Scientist: The target is a DUF930 domain-containing protein from Hyphomicrobiales: MLKLSPETRLEQRCDARAMGAVGREHKGYKPDEFVAYAFADPVIRGSQIKAPGGAIRSGGKWYRLSYVCETSPDGLDVKSFAYQLGTEVPRSEWDEHYLVPR

The starting nanobody, numbered sequentially, is: EVQLVESGGGVVQPGGSLRLSCAASGFRFIFYDMYWYRQAAGIERELIASIMILGDTSYVDSVKGRFTISRDNSENTMYLQMNSLRAEDTGLYYCAKSKTTSSIEGEPPDQDDLVWGQGTLVTVSS

In silico complex, binder last:
């Protein structure tokens, strides 16, 4: 029996892809944490997840990040991925959005 | 093959309305930001409205409150509802698609990173 629900597995794969894509595509970013629900809950329909209110940590700072991701039906392989990198989240807002330092 | 086909242009009196459509094919529509541009005679193309992958919209000031961009991901179609049309809205209206699946919020696209439709003509005259 799998230790993770299908939805949790799908979200984990997509969140990992978000960190990888930002790190690959934006020089100077080294993502080390992602909070998919910081500003709004993700929505999952089948093998597709939309994360409109995520946040990504890089270099001790948090940035807004939203994405759309589709996996294989078992949630193990990311088939399509798109994201929008947003503005830095002010330090004063971190606690209210579940964002921790380091 | 990526295709963007605009429709809905025509002749309308000032104060009137038109709804433009952009039918998209040849790519996974939901993973791409989409844009409307317009071009008046003798002028460079102008970005007028954007709609991002999760539905966030933005507009140039001259059309705010009068134009509404939308997308229907199940029909692979983007729309521009144009109300309270003015003579200065006359021009060729282009649908455009981002070439990439990544973007930075609040930054207009580089025009070299867009795929273009052929345009639909809007004429606002008495």
């Amino acid at each position: 029996m799998l230790k993770l629900s299908p939805e949790t597995r799908l979200e984990q794969r997509c969140d990992a892809r978000a960190m990888g894509a930002v790190g690959r595509e934006h020089k100077g970013y080294k993502p080390d944490e992602f909070v998919a629900y910081a500003f709004a809950d993700p929505v999952i329909r089948g093998s597709q997840i939309k994360a409109p209110g995520g946040a990504i940590r890089s270099g001790g700072k948090w940035y807004r990040l939203s994405y759309v991701c589709e996996t294989s039906p078992d949630g193990l392989d990311v088939k399509s991925f798109a994201y929008q990198l947003g503005t830095e989240v002010p330090r004063s807002e971190w606690d209210e959005h579940y964002l921790v330092p380091r | 093959e990526v295709q963007l086909v605009e429709s809905g242009g025509g002749v309308v009196q000032p104060g009137g309305s038109l709804r433009l459509s952009c039918a998209a094919s040849g790519f996974r529509f939901i993973f791409y930001d989409m844009y409307w541009y317009r071009q008046a005679a003798g002028i460079e193309r102008e970005l007028i409205a954007s709609i991002m992958i999760l539905g966030d919209t933005s507009y140039v000031d001259s059309v705010k409150g009068r134009f509404t961009i939308s997308r229907d991901n199940s029909e692979n179609t983007m729309y521009l509802q144009m109300n309270s049309l003015r003579a200065e809205d006359t021009g060729l209206y282009y649908c455009a698609k981002s070439k990439t699946t990544s973007s930075i919020e609040g930054e207009p696209p580089d025009q070299d990173d867009l795929v273009w439709g052929q345009g639909t003509l809007v004429t606002v005259s008495s």

Colleague: All structures and binding outcomes here are computed predictions, not measurements.

Scientist: The first design carries p.Arg28Ile, p.Ile30Met and p.Ile104Val. Binder Arg28 forms a salt bridge with target Glu70 and a hydrogen bond with Ser80. Binder Ile30 grazes target Gln48 and Val68, and binder Ile104 rests against target His26. What happens?

Colleague: It ranks about the same, so the starting design stays. Met30 meets target Gln48, but the salt bridge and hydrogen bond go, and Val104 makes only light contact. Gains and losses may cancel.

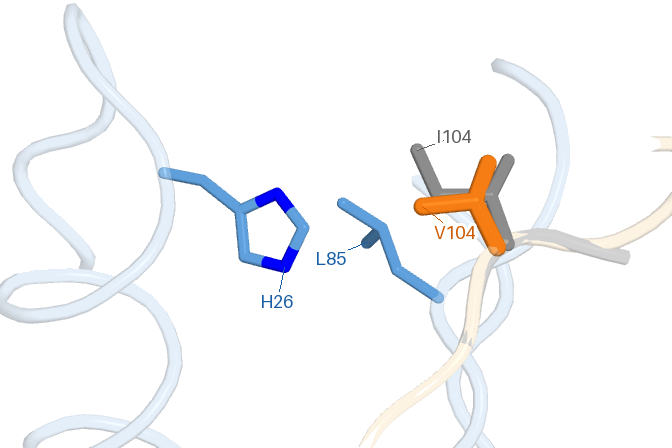
Mutation p.Ile104Val with target His26 and Leu85, showing the old side chain in gray, the new in orange and target residues in blue. These views use one predicted model apiece and draw its polar contacts as dashes; the text counts only contacts that most of the models share.

Scientist: What about p.Phe31Tyr with p.Met52His? Phe31, in CDR1, sits on target Val68, Ser80, Phe81 and Ala82, while Met52, in CDR2, lies against target Gln84.

Colleague: Predicted affinity is far lower, and no reliable pose emerges. That largely nonpolar patch may not suit an added hydroxyl, though the histidine could also be responsible.

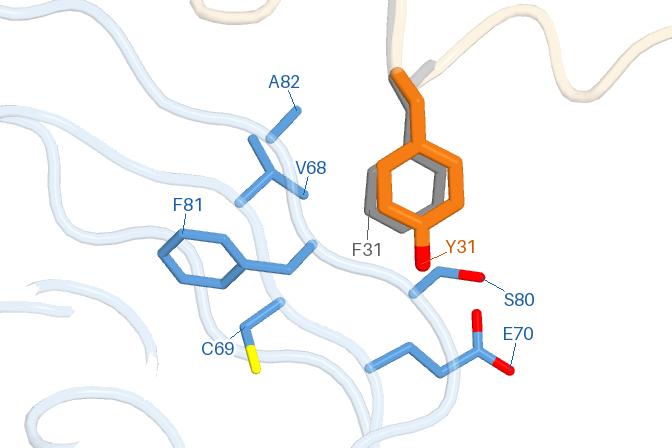
Mutation p.Phe31Tyr overlaid on the earlier pose, with target Val68, Phe81 and Ala82.

Scientist: And p.Ile30Glu with p.Ile104Val, replacing the isoleucines near target Gln48 and His26?

Colleague: This ranks better and becomes the best design so far, so both mutations carry forward. The contacts don't explain it: binder Glu30 lies near target Glu70, another negative charge, and Val104 only brushes target His26, Gln84 and Leu85.

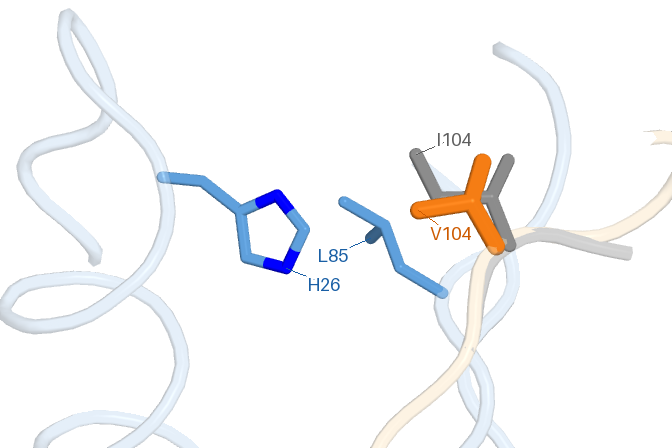
Mutation p.Ile104Val beside target His26 and Leu85.

Scientist: Suppose we add p.Arg28Thr, p.Leu54Ile and p.Asp56Glu. Arg28 pairs with target Glu70, Leu54 nestles against target Lys50, Pro52, Ser66 and Val68, and Asp56 skims target Gln84.

Colleague: That is a poorer predicted binder. Thr28 has no stable contact, Ile54 keeps only target Pro52 and Ser66, and Glu56 gains nothing. The lost salt bridge and isoleucine's different branching may both cost something.

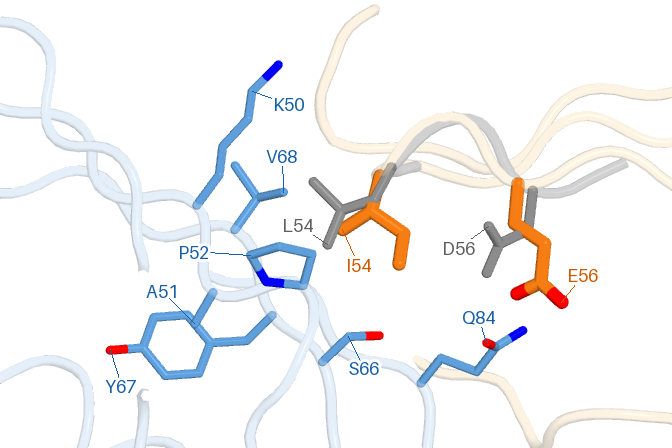
Mutations p.Leu54Ile and p.Asp56Glu with target Lys50, Pro52, Ser66, Val68 and Gln84.

Scientist: How do p.Arg28Ile, p.Leu54Tyr and p.Ser102Thr fare? Besides that same arginine and leucine, they replace a CDR3 serine that hydrogen-bonds to target Glu25 and touches Tyr83.

Colleague: The design ranks far worse and cannot be placed with confidence. Tyrosine may be too bulky for the leucine's site, or threonine's extra methyl may disturb the hydrogen bond.

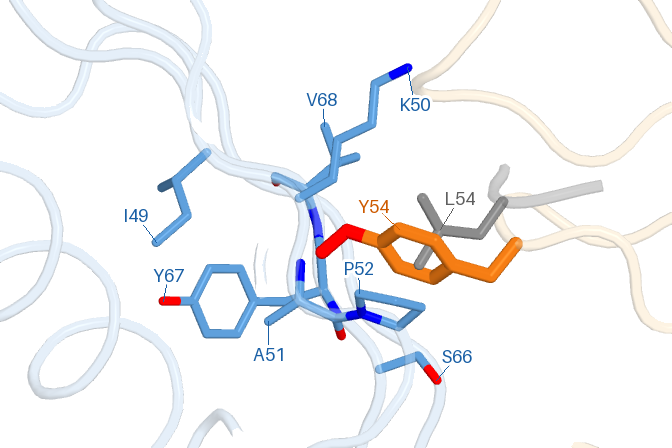
Mutation p.Leu54Tyr with target Lys50, Pro52, Ser66 and Val68.

Scientist: Take p.Phe31Thr with p.Ser102Asn. In the best design so far, Phe31 also reaches target Cys69, and Ser102 still bonds to target Glu25.

Colleague: It is predicted to bind much more weakly, with an uncertain pose. Threonine probably cannot cover the ring's patch, and asparagine would put its polar group farther out than serine does.

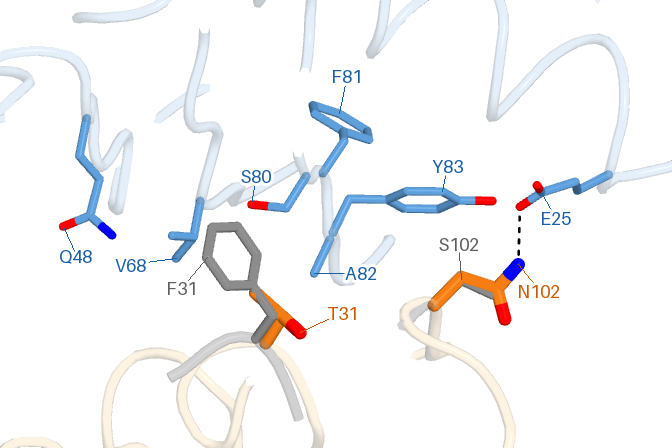
Mutations p.Phe31Thr and p.Ser102Asn with target Glu25, Val68, Phe81 and Tyr83.

Scientist: What of p.Met52Glu with p.Ser103Tyr? Met52 now only grazes target Gln84, and Ser103 makes backbone-to-backbone hydrogen bonds with target Tyr83 and Leu85.

Colleague: The predicted effect is negative. Glu52 hydrogen-bonds to target Gln84, and Tyr103 leans on that glutamine while keeping the backbone bonds. Binder Ile53 loses contact with target Tyr83, which might outweigh those gains.

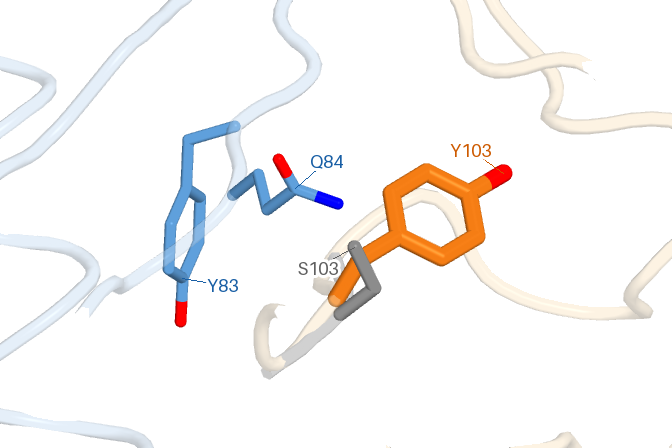
Mutation p.Ser103Tyr with target Tyr83 and Gln84.

Scientist: Consider p.Phe31Met, p.Met52Tyr and p.Val104Lys. They replace the ring on the target's Val68 patch and two light contacts around target Gln84 and His26.

Colleague: It is a far poorer predicted binder. Tyr52 settles against target Gln84, and Lys104 against target His26 and Leu85. However, Met31 misses target Cys69, and binder Glu105 loses target Gln84. A flexible methionine may substitute badly for a rigid ring.

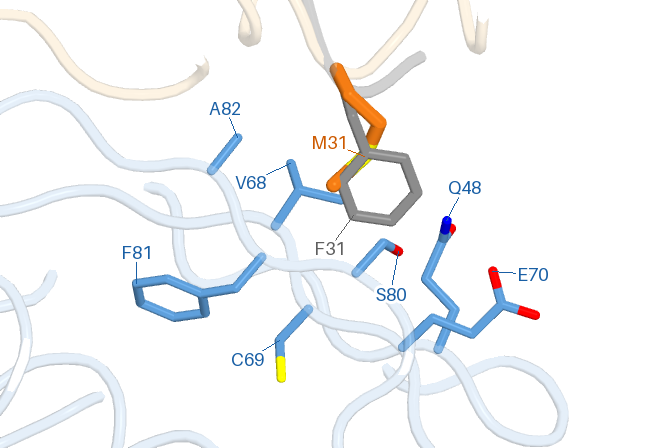
Mutation p.Phe31Met with target Val68, Cys69, Phe81 and Ala82.

Scientist: And p.Phe31Leu, p.Leu54Gln and p.Ser103Arg? Phe31 and Leu54 share target Val68, while Ser103 pairs with the target's strand.

Colleague: Predicted affinity is much lower, with no dependable pose. Shrinking one hydrophobic side chain and making the other polar plausibly undermines the packing around that valine.

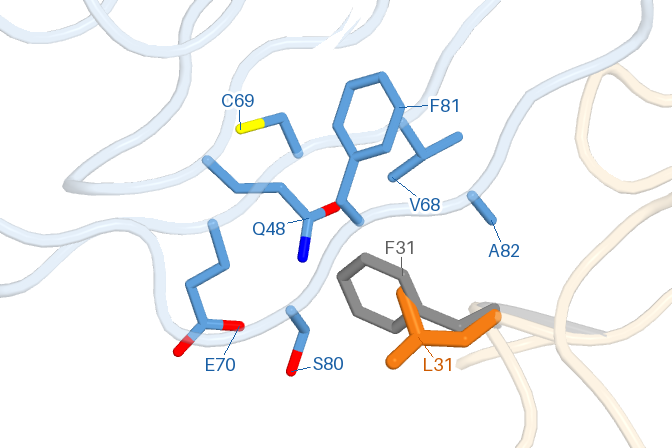
Mutation p.Phe31Leu overlaid on the earlier pose, with target Val68, Cys69 and Phe81.

Scientist: What do p.Phe31Arg, p.Ser102Leu and p.Ser103Gly do? They remove that same ring and both serines along target Tyr83.

Colleague: The design ranks far worse, and its placement is unclear. Likely problems include a charge on the nonpolar patch, no hydroxyl for target Glu25, and a backbone loosened by glycine.

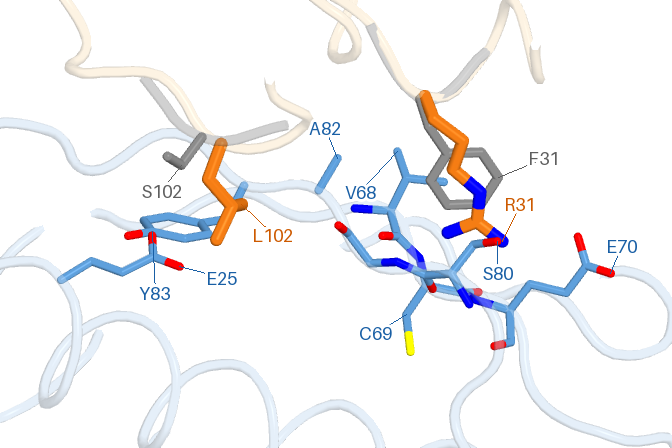
Mutations p.Phe31Arg and p.Ser102Leu overlaid on the earlier pose, with target Glu25, Val68 and Tyr83.

Scientist: Next come p.Thr101Asn, p.Ser102Met and p.Ser103Gly. Beside those two serines, binder Thr101 hydrogen-bonds to the backbone of target Phe81, touches Ala82 and pairs backbones with Tyr83.

Colleague: The predicted effect is strongly negative. Backbone pairing survives, but Asn101 loses the bond to target Phe81, and Met102 touches target Glu25 without hydrogen bonding. This suggests that the small hydroxyl side chains matter, though glycine's flexibility may contribute.

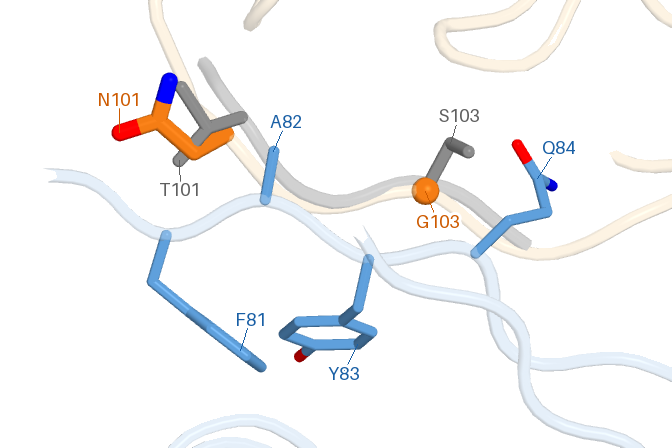
Mutations p.Thr101Asn and p.Ser103Gly with target Phe81, Ala82, Tyr83 and Gln84.

Scientist: How about p.Asp33Asn, p.Ser98Ala and p.Ser103Tyr? Asp33 and Ser98 have no stable target contact, and Ser103 has its backbone bonds.

Colleague: It is predicted to bind more tightly and becomes the best design so far. Tyr103 keeps those bonds and adds packing against target Gln84, while Asn33 and Ala98 still lack stable contacts. The ring may help, but it also appeared in a poorer design, so indirect effects could matter.

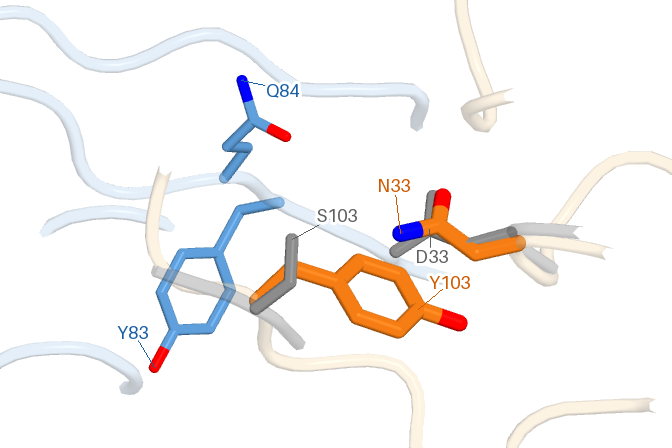
Mutations p.Ser103Tyr and p.Asp33Asn with target Tyr83 and Gln84.

Scientist: From there, what of p.Met52Glu, p.Lys99Asn and p.Gln111Glu? Met52 brushes target Gln84, and the others make no lasting contact.

Colleague: Predicted affinity is essentially unchanged, so these are not kept. Glu52 hydrogen-bonds to target Gln84, and binder Glu30 to target Gln48. Such bonds may do little more than replace bonds to water.

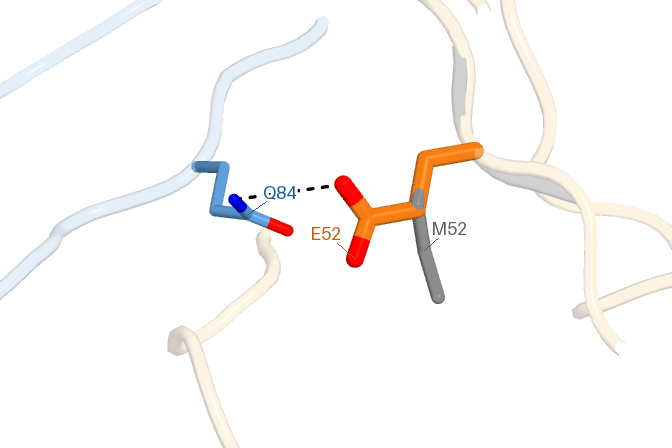
Mutation p.Met52Glu with target Gln84.

Scientist: And p.Glu30Thr, p.Phe31Tyr and p.Tyr103His? Glu30 sits near target Glu70, Phe31 on its patch, and Tyr103 against target Gln84.

Colleague: This one ranks far worse. Thr30 removes the like-charge pairing, Tyr31 hydrogen-bonds to target Gln48 but loses Cys69, and His103 keeps the backbone bonds. The contacts hardly explain so large a drop, although both designs with binder Tyr31 fare badly, which casts suspicion on its hydroxyl.

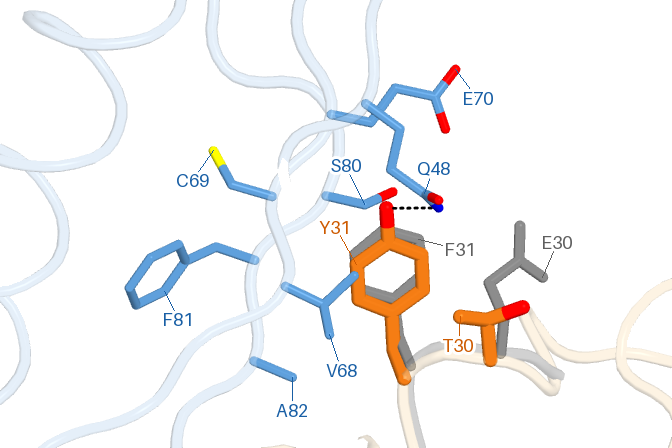
Mutations p.Phe31Tyr and p.Glu30Thr with target Gln48, Val68, Cys69 and Glu70.

Scientist: What follows from p.Phe29Leu, p.Met52Glu and p.Pro109Val? Phe29 and Pro109 lack steady contacts, while Met52 skims target Gln84.

Colleague: It is a better predicted binder, and all three carry forward. Glu52 only grazes target Gln84. Binder Glu30 gains a hydrogen bond to target Gln48, and binder Arg28 loses its bond to target Ser80. The loops may settle differently, but no single mutation can take the credit.

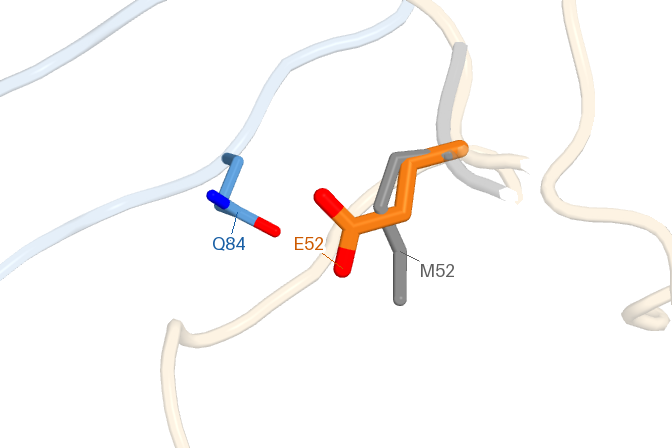
Mutation p.Met52Glu beside target Gln84.

Scientist: Now take p.Phe31Asn, p.Glu52His and p.Tyr103Ile, replacing the ring on target Val68 and two neighbours of target Gln84.

Colleague: Binding is predicted to be far weaker, and no trustworthy pose appears. A small, polar asparagine probably cannot replace phenylalanine's packing, though the other mutations may add to the loss.

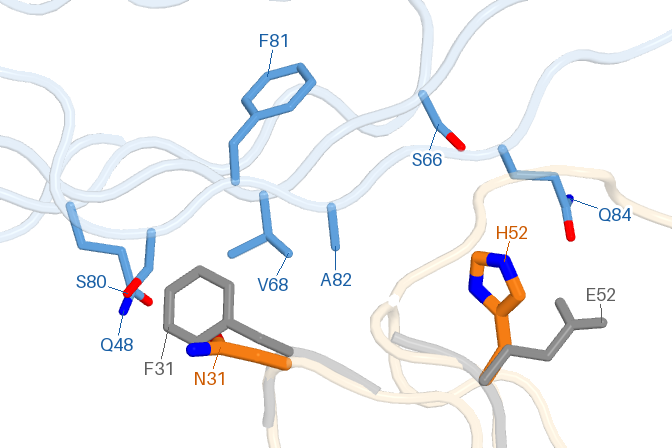
Mutations p.Phe31Asn and p.Glu52His overlaid on the earlier pose, with target Val68, Phe81 and Gln84.

Scientist: What about p.Ile53His, p.Leu54Trp and p.Ser102Leu? Ile53 rests on target Ala82 and Tyr83, Leu54 occupies the site by target Pro52, and Ser102 bonds to target Glu25.

Colleague: The design is a much poorer predicted binder, with its position unresolved. The new rings may fit badly where aliphatic side chains sat, and leucine cannot supply serine's hydrogen bond.

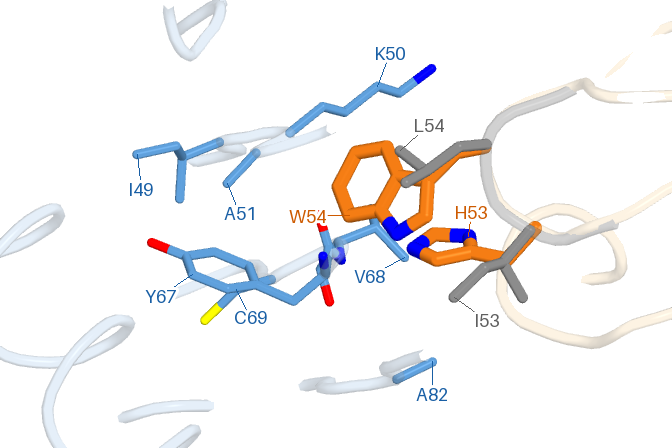
Mutations p.Leu54Trp and p.Ile53His overlaid on the earlier pose, with target Lys50, Val68 and Ala82.

Scientist: And p.Arg28Tyr, p.Phe31Val and p.Ser102Trp? The old residues engage the target's Glu70, Val68 patch and Glu25, respectively.

Colleague: Predicted affinity is far lower. Tyr28 makes no stable contact, Val31 reaches only target Ala82, and Trp102 lies against target Glu25, His26 and Tyr83 without the hydrogen bond. Its added bulk apparently cannot repay those losses.

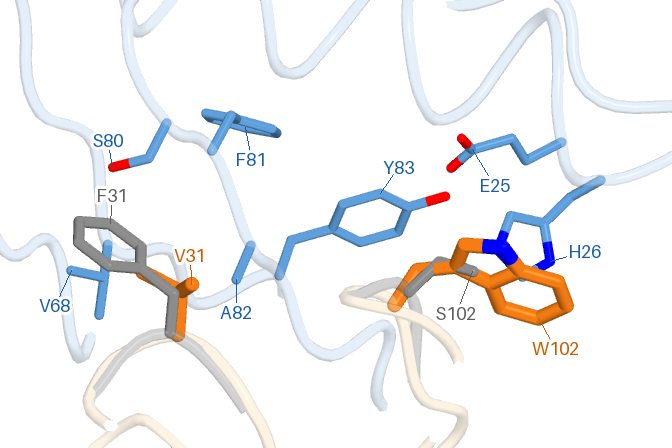
Mutations p.Phe31Val and p.Ser102Trp with target Glu25, His26, Ala82 and Tyr83.

Scientist: Which design is best overall?

Colleague: The one combining p.Phe29Leu, p.Ile30Glu, p.Asp33Asn, p.Met52Glu, p.Ser98Ala, p.Ser103Tyr, p.Ile104Val and p.Pro109Val. It ranks far better than the start and has a confidently predicted interface: EVQLVESGGGVVQPGGSLRLSCAASGFRLEFYNMYWYRQAAGIERELIASIEILGDTSYVDSVKGRFTISRDNSENTMYLQMNSLRAEDTGLYYCAKAKTTSYVEGEPVDQDDLVWGQGTLVTVSS

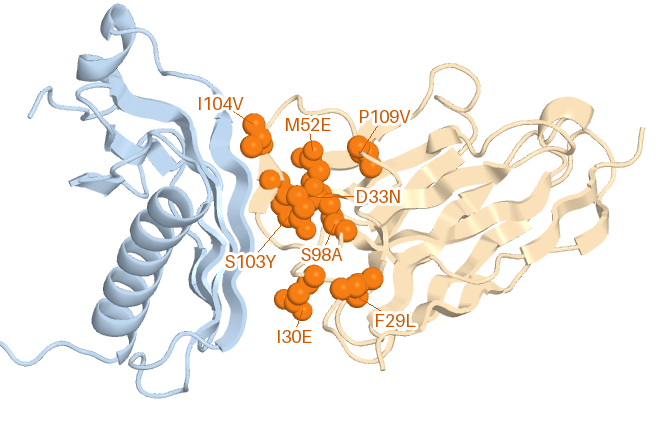
The final complex, with the target pale blue, the binder pale orange and side chains that differ from the start as orange spheres.

Scientist: So what does this target want from a binder?

Colleague: The predictions favor hydrophobic side chains of particular shapes on the target's strands. Binder Phe31 covers target Val68, Cys69 and Ser80 through Ala82. Binder Leu54 fits against target Lys50, Pro52, Ser66 and Val68, and binder Ile53 against target Ala82 and Tyr83.

They also favor a CDR3 whose backbone pairs with target Tyr83 and Leu85 through positions 101, 103 and 105. Small hydroxyl side chains suit binder positions 101 and 102, bonding to the target's Phe81 backbone and Glu25, while position 103 has room for tyrosine. Binder Arg28 complements target Glu70, although one design loses it without ranking worse. Binder positions 30, 52 and 104 accept some variation.

The predictions argue against replacing binder Phe31 or Leu54, or enlarging Ser102. Every such design ranks worse, though each carries other mutations too. The improved designs all preserve that core and change the residues around it.